# Editing a nanobody against the divalent-cation tolerance protein CutA

Target, CutA from an Acidobacteriota bacterium: MTEDGSEAVVAWTTWPAGGDVRGFARVLVEERLAACVTAQLPVRSVYRWRGAIEEDREQLVMIKTTRDRIAALRDRMGKLHPAEVPELVVVPVVDGNPAYLAWVAESTRNA

Starting binder, a 113-residue nanobody: QVQLQESGGGLVQAGGSLRLSCAASGNTLSISKMGWYRQAPGKEREFVAAIPSEDYTIYADSVKGRFTISRDNAKNTVYLQMNSLKPEDTAVYYCASPNRRYWGQGTQVTVSS

Predicted structure:
């Protein structure tokens, strides 16, 4: 459990293949919900949905942010993300370049 | 049970405009996240536009700047205004619920050169 909530995390989500992910990324960075948002070219996801195995083309999106931003990010994604239940999976950053991680924390602070 | 009915398709000359409508009936609580998709012959169905909230819209890169999605919550209807149409926009256009559980029957859009 983190003590001050400013430690870095990576959040993963998805975005429609071909959909404008840049607008989504810009909002998150401008609102300091993320330090950096990186989208990959579309990939195929395979999953079980309502009793069937389905495949979908989607963009995998990596969001670098801090633990104390996740609640606000989750709420904001409810308004920005096209899925009814947006994928949001958060992984702690256990180590890294100290200057880079400090920049992540700085970038997610209120001005 | 949710029913979706598209309308407004047709034949139009390149550069022209069409406005598609999708009326939703039944118990739908998530019209705010309904979207438009299209499918050309021999191709996979592709994302066109969605309106996740009243203040945010999402477009496919291929239609951004030419298409505008909107909704009328009172009429339980989602719209797609299509301007500056090109032959590559020719497809059957579908509206879909956010989890893509329900699809309309589709409306044909044909853009002649």
């Amino acid at each position: 459990m983190t003590e001050d909530g400013s430690e870095a995390v990576v959040a993963w989500t998805t975005w429609p293949a071909g959909g404008d992910v840049r607008g989504f990324a810009r909002v998150l960075v401008e609102e300091r919900l993320a330090a950096c948002v990186t989208a990959q070219l579309p990939v195929r996801s395979v999953y079980r949905w309502r009793g069937a195995i389905e495949e979908d083309r989607e963009q995998l999106v990596m969001i670098k942010t801090t633990r104390d931003r996740i609640a606000a990010l989750r709420d904001r994604m409810g308004k920005l993300h096209p899925a009814e239940v947006p994928e949001l999976v958060v992984v702690p950053v256990v180590d890294g370049n100290p200057a880079y991680l400090a920049w992540v924390a700085e970038s997610t602070r209120n001005a | 049970q949710v029913q979706l009915q598209e309308s407004g398709g047709g034949l139009v000359q390149a550069g022209g405009s069409l406005r598609l409508s999708c009326a939703a009936s039944g118990n739908t609580l998530s019209i705010s996240k309904m979207g438009w998709y299209r499918q050309a012959p021999g191709k996979e169905r592709e994302f066109v536009a969605a309106i996740p909230s009243e203040d945010y819209t999402i477009y496919a890169d291929s239609v951004k700047g030419r298409f505008t999605i909107s909704r009328d919550n009172a009429k339980n209807t989602v719209y797609l205004q299509m301007n500056s149409l090109k032959p590559e926009d020719t497809a059957v256009y579908y509206c879909a619920s956010p989890n893509r559980r329900y699809w309309g029957q589709g409306t044909q859009v044909t853009v002649s050169s």

The site on CutA includes Trp15 and the loop after it, a helix bearing Phe24, the stretch from Gly78 to Glu84, and the charged residues Arg44, Arg50 and Asp56. The nanobody meets it with all three binding loops (CDRs) and part of its framework. Numbering runs sequentially along each chain, without an antibody scheme.

All structures and binding outcomes here are predictions, with no experimental measurements behind them. Each variant is compared with the parent, the best design so far, which only an improvement replaces.

## 1. Position 58

Changing isoleucine 58 to leucine is predicted to be detrimental to binding. Ile58, in CDR2, rests against the target's Trp15 and Pro82. Leucine keeps both contacts and also reaches the target's Asp20, while binder Arg101 loses its packing against target Arg50. Moving the side chain's branch point outward may spoil the fit, despite a new salt bridge elsewhere.

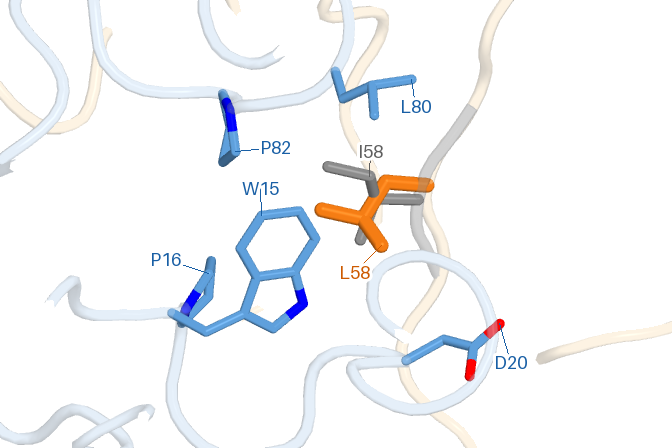
Isoleucine 58 to leucine beside target Trp15, Asp20 and Pro82, with the old side chain gray, the new one orange and target residues blue. These views use one predicted model apiece and draw its polar contacts as dashes; the text counts only contacts that most of the models share.

## 2. Position 53

For serine 53 to alanine, the binding outlook is likely negative. This CDR2 serine lies against the target's Lys79 and hydrogen-bonds to its backbone. Alanine has no hydroxyl and only grazes that residue, so the missing bond is a plausible cause.

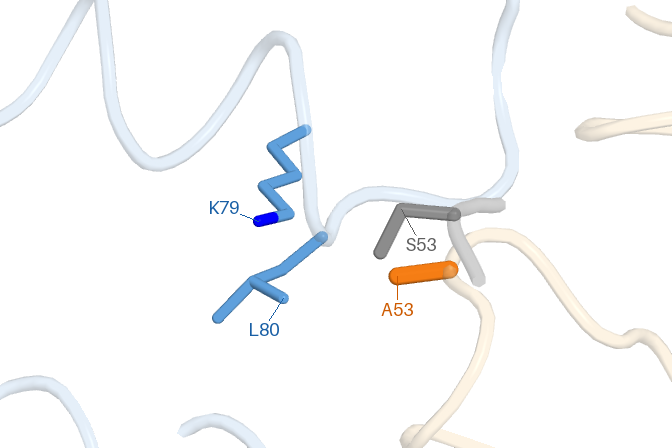
Serine 53 to alanine, with target Lys79 and Leu80.

## 3. Position 30

Serine 30 to valine moves predicted binding in neither direction. Neither side chain makes a lasting contact with CutA from this CDR1 position, so the added hydrophobic surface appears to go unused.

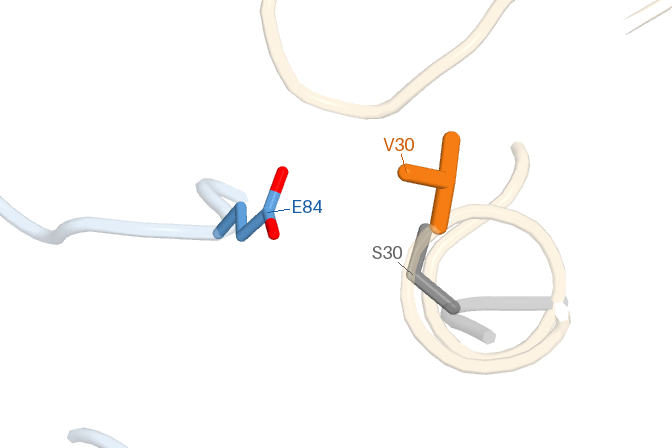
Serine 30 to valine, with target Glu84.

## 4. Positions 29 and 100

The variant combining leucine 29 to serine with arginine 100 to lysine is predicted to bind better, and becomes the parent. Position 29, in CDR1, has no stable target contact before or after. In CDR3, lysine preserves arginine's salt bridge to the target's Asp56. The contacts do not explain the gain or show which edit supplies it.

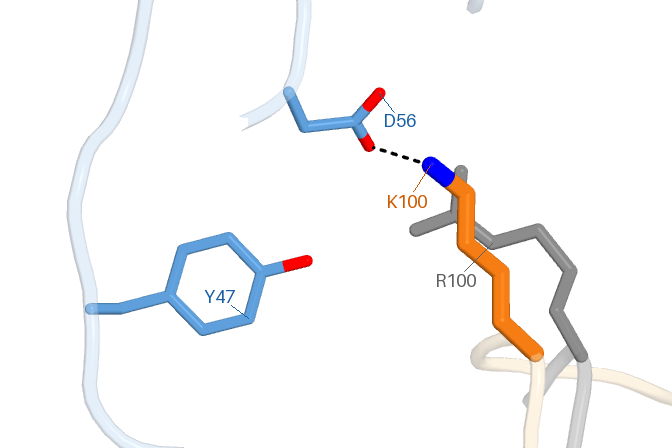
Arginine 100 to lysine, with target Tyr47 and Asp56.

## 5. Positions 33 and 56

With lysine 33 to histidine and tyrosine 56 to glutamine, predicted affinity falls sharply. In the parent, CDR1's Lys33 hydrogen-bonds to the backbone of target Gly78, His81 and Ala83. CDR2's Tyr56 bonds to the backbone of target Phe24 and leans on Leu80. The variant cannot be placed reliably on CutA. Histidine lacks lysine's reach and dependable charge, and glutamine lacks an aromatic ring; either loss could matter.

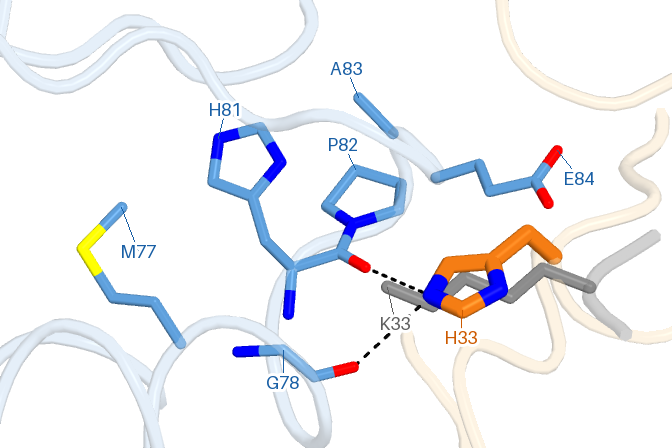
Lysine 33 to histidine, with target Gly78, His81, Pro82 and Ala83.

## 6. Position 98

Proline 98 to methionine is predicted to be beneficial, and is carried forward. The CDR3 proline simply packs against the target's Glu84. Methionine packs against target Pro82 and forms a backbone-to-backbone hydrogen bond with Glu84, plausibly because it has the amide hydrogen that proline lacks. Binder Lys33 and Asn99 also gain contacts with Glu84, although binder Pro52 leaves Pro82.

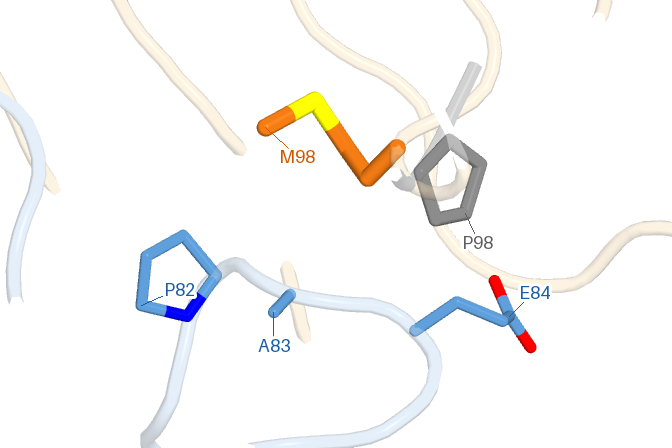
Proline 98 to methionine, with target Pro82, Ala83 and Glu84.

## 7. Position 98

For methionine 98 to isoleucine, the predicted outlook is strongly negative. Isoleucine hardly reaches the target's Pro82, and the backbone bond to Glu84 disappears. An amide hydrogen is therefore not enough: branching close to the backbone may prevent the approach that flexible methionine allows.

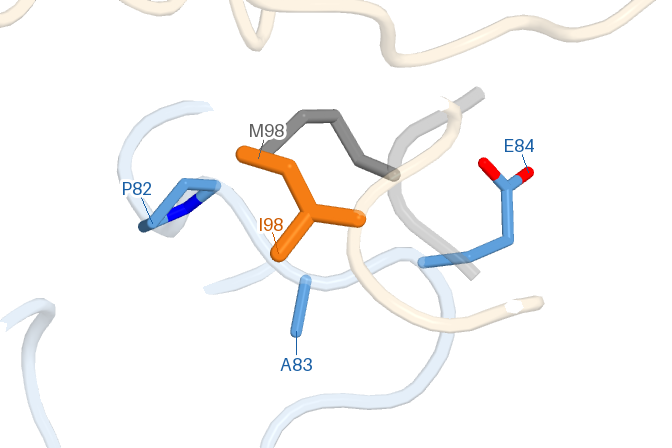
Methionine 98 to isoleucine, with target Pro82, Ala83 and Glu84.

## 8. Positions 53 and 101

Serine 53 to alanine with arginine 101 to glycine sends predicted binding downward. Ala53 touches the target's Lys79 but again lacks the hydrogen bond. CDR3's Arg101 packs against target Arg50 and makes a backbone hydrogen bond to it, despite their like charges. Glycine removes the repulsion but gives up the bond and most of the packing. Since Ala53 is unfavorable alone, glycine's own effect is uncertain.

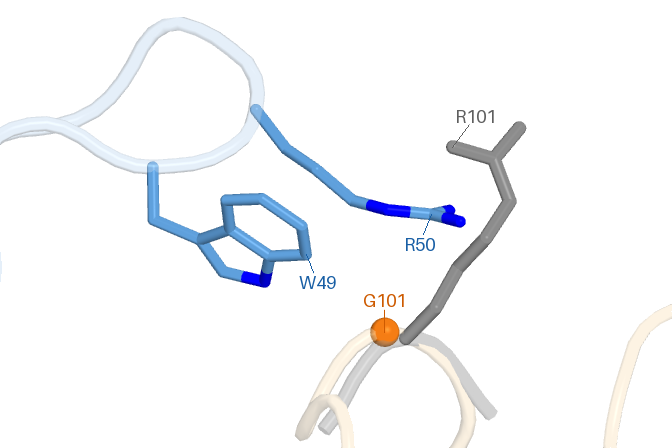
Arginine 101 to glycine, with target Trp49 and Arg50.

## 9. Positions 32 and 99

The variant with serine 32 to asparagine and asparagine 99 to leucine is predicted to bind far worse. In the parent, CDR1's Ser32 hydrogen-bonds to the target's Glu84, and CDR3's Asn99 packs against it. Both replacements keep these contacts and add others, with Leu99 reaching target Val85. The contacts leave the loss unexplained, though crowding around the charged glutamate is possible.

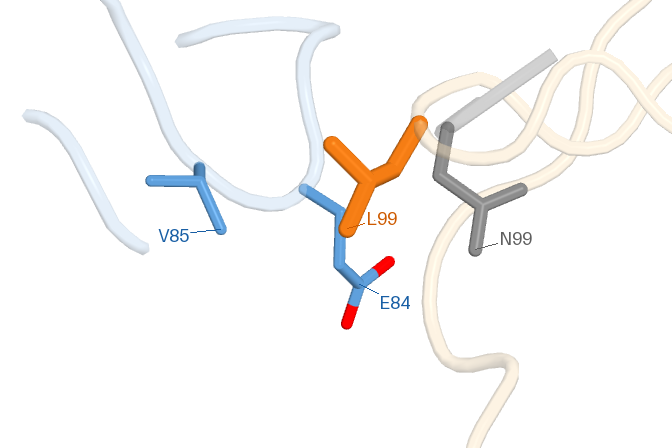
Asparagine 99 to leucine, with target Glu84 and Val85.

## 10. Positions 32 and 53

With serine 32 to tryptophan and serine 53 to glutamate, predicted affinity drops steeply. Trp32 loses the hydrogen bond to target Glu84, and neighboring Lys33 loses its backbone bond there, although binder Asn99 gains a bond. Glu53 lies against target Lys79 without forming a salt bridge, and serine's bond to that backbone is gone. Either edit could be responsible.

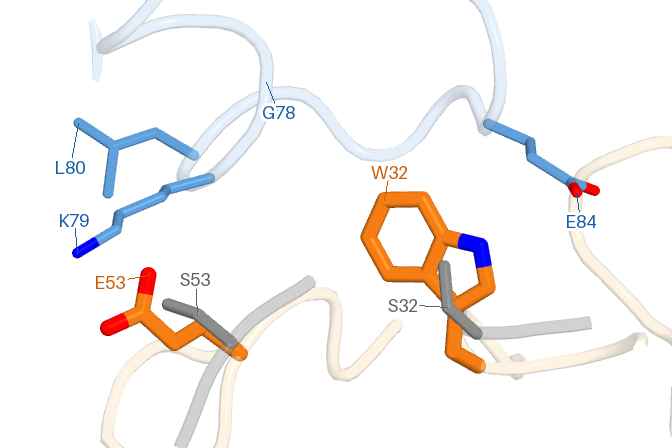
Serine 32 to tryptophan and serine 53 to glutamate, with target Lys79, Leu80 and Glu84.

## 11. Positions 56 and 58

Tyrosine 56 to aspartate with isoleucine 58 to leucine is predicted to be severely detrimental, and the binder adopts a different pose. The aspartate still touches target Leu80 and pairs with Arg76, but loses the bond to Phe24. Leu58 leaves target Trp15 and Pro82 for Gly23. The new salt bridge apparently cannot replace the original hydrophobic fit.

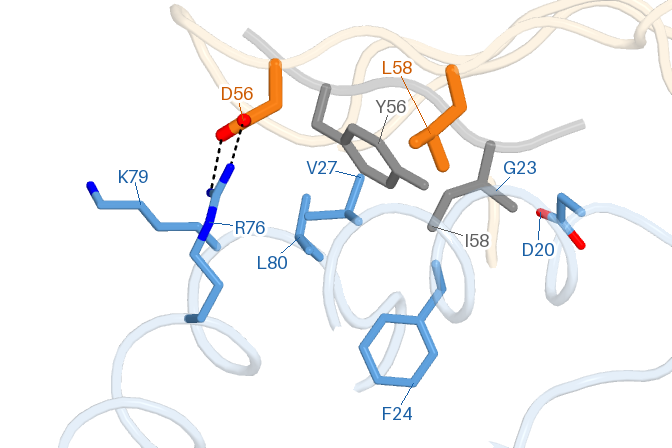
Tyrosine 56 to aspartate and isoleucine 58 to leucine, with target Gly23, Phe24, Arg76 and Leu80.

## 12. Position 100

For lysine 100 to arginine, the binding outlook is likely neutral. Arginine keeps the salt bridge to target Asp56 and adds packing and a hydrogen bond with Tyr47, while binder Arg101 loses its packing on target Arg50. Either positive side chain seems adequate. This hints that Ser29 contributed to the gain in variant 4, though the parent has since changed.

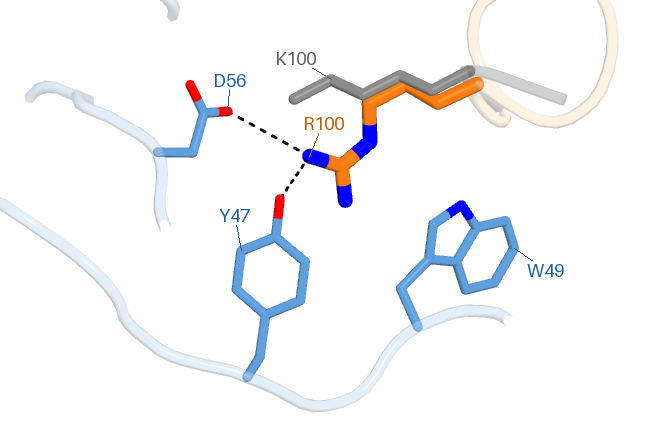
Lysine 100 to arginine, with target Tyr47, Trp49 and Asp56.

## 13. Positions 56 and 100

Tyrosine 56 to phenylalanine with lysine 100 to arginine leaves predicted binding about level. Arg100 again pairs with target Asp56. Phe56 gives up the hydrogen bond to the target's Phe24 backbone but packs against Gly23, Phe24 and Leu80. Because the arginine edit is neutral alone, the ring at position 56 appears to matter more than its hydroxyl.

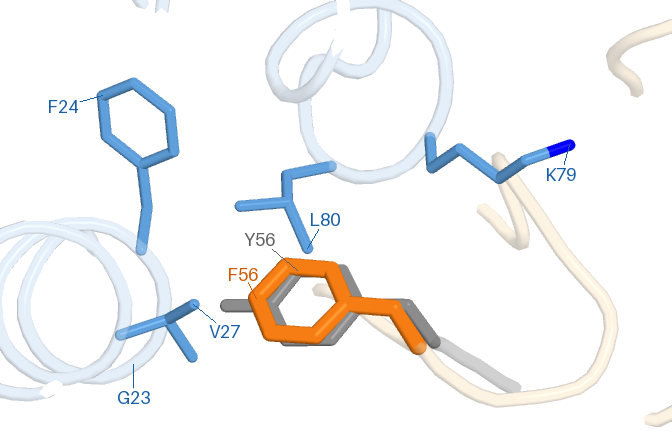
Tyrosine 56 to phenylalanine, with target Gly23, Phe24 and Leu80.

## 14. Position 32

The serine 32 to threonine variant is predicted to bind much as the parent does. Threonine retains a hydroxyl and the hydrogen bond to target Glu84, and its extra methyl group seems to be tolerated.

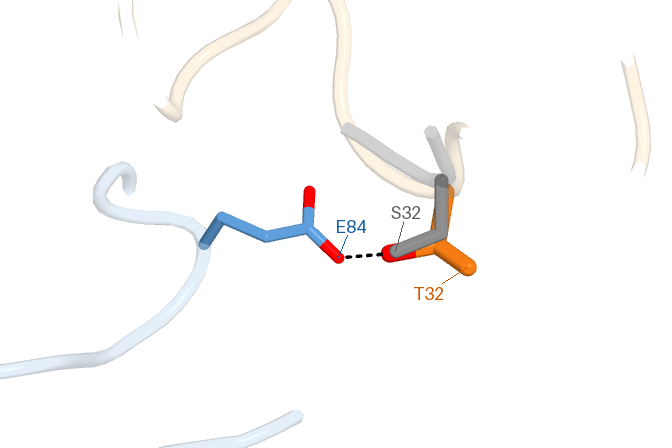
Serine 32 to threonine, with target Glu84.

## 15. Position 58

With isoleucine 58 to valine, predicted affinity rises, and the variant becomes the parent. Valine stays against the target's Trp15 but releases Pro82, which binder Ala50 and Pro52 now contact. Unlike leucine, valine keeps isoleucine's branching near the backbone, and its smaller size may let CDR2 settle closer.

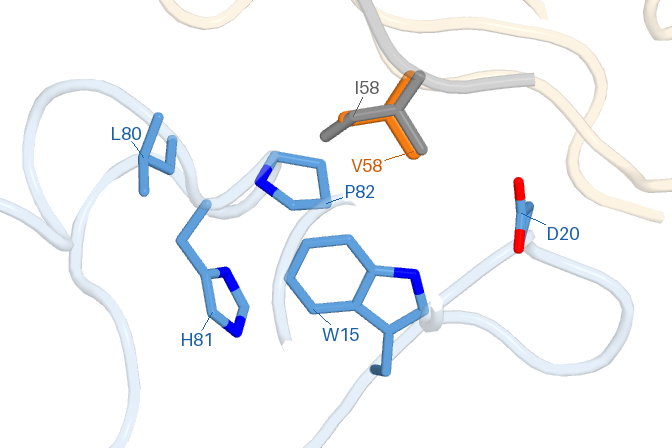
Isoleucine 58 to valine, with target Trp15, Leu80 and Pro82.

## 16. Positions 98 and 100

Methionine 98 to proline with lysine 100 to arginine is predicted to be detrimental. Arg100 keeps the salt bridge to target Asp56. Pro98 touches target Glu84 but loses the backbone bond to it, along with methionine's packing on Pro82 and Ala83. As arginine was neutral earlier, proline is the likelier cause.

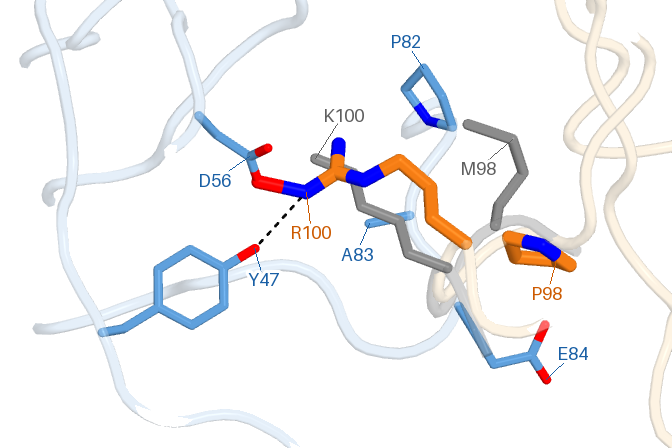
Methionine 98 to proline and lysine 100 to arginine, with target Asp56, Pro82, Ala83 and Glu84.

## The resulting design

Variant 15 is the best overall. It carries leucine 29 to serine, isoleucine 58 to valine, proline 98 to methionine and arginine 100 to lysine. Its interface is modelled with confidence, and it is predicted to bind far better than the starting nanobody.

Final binder: QVQLQESGGGLVQAGGSLRLSCAASGNTSSISKMGWYRQAPGKEREFVAAIPSEDYTVYADSVKGRFTISRDNAKNTVYLQMNSLKPEDTAVYYCASMNKRYWGQGTQVTVSS

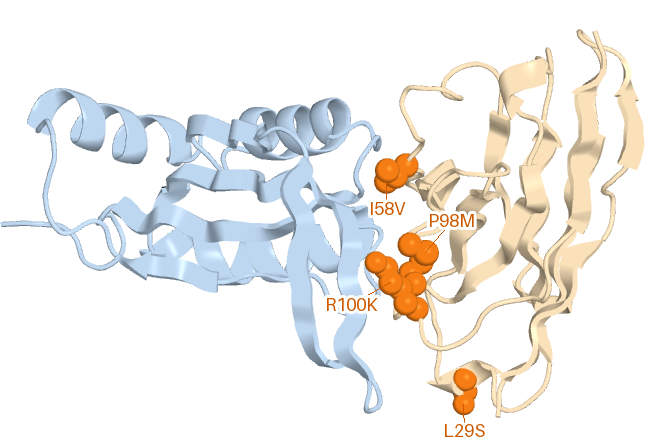
The final complex, with the target pale blue, the binder pale orange and side chains that differ from the start as orange spheres.

## What CutA asks of a binder

The predictions favor a close fit along the target's Gly78 to Glu84. On the binder, that means lysine at 33 to bond with the target backbone, serine at 53, a small hydroxyl side chain at 32, and methionine at 98 to cover target Pro82 while its backbone meets Glu84.

They also favor an aromatic ring at binder position 56 against target Leu80, valine at 58 against Trp15, and lysine or arginine at 100 opposite Asp56. Framework contacts from Glu44, Phe47, Asp61 and Lys64 appear in both the starting and final designs but are untested.

The binder residues predicted to be unfavorable on their own are alanine at 53, leucine at 58, and proline or isoleucine at 98. Histidine at 33, nonaromatic residues at 56, glutamate at 53, leucine at 99, and asparagine or tryptophan at 32 also warrant caution, although each appears only in a pair of edits.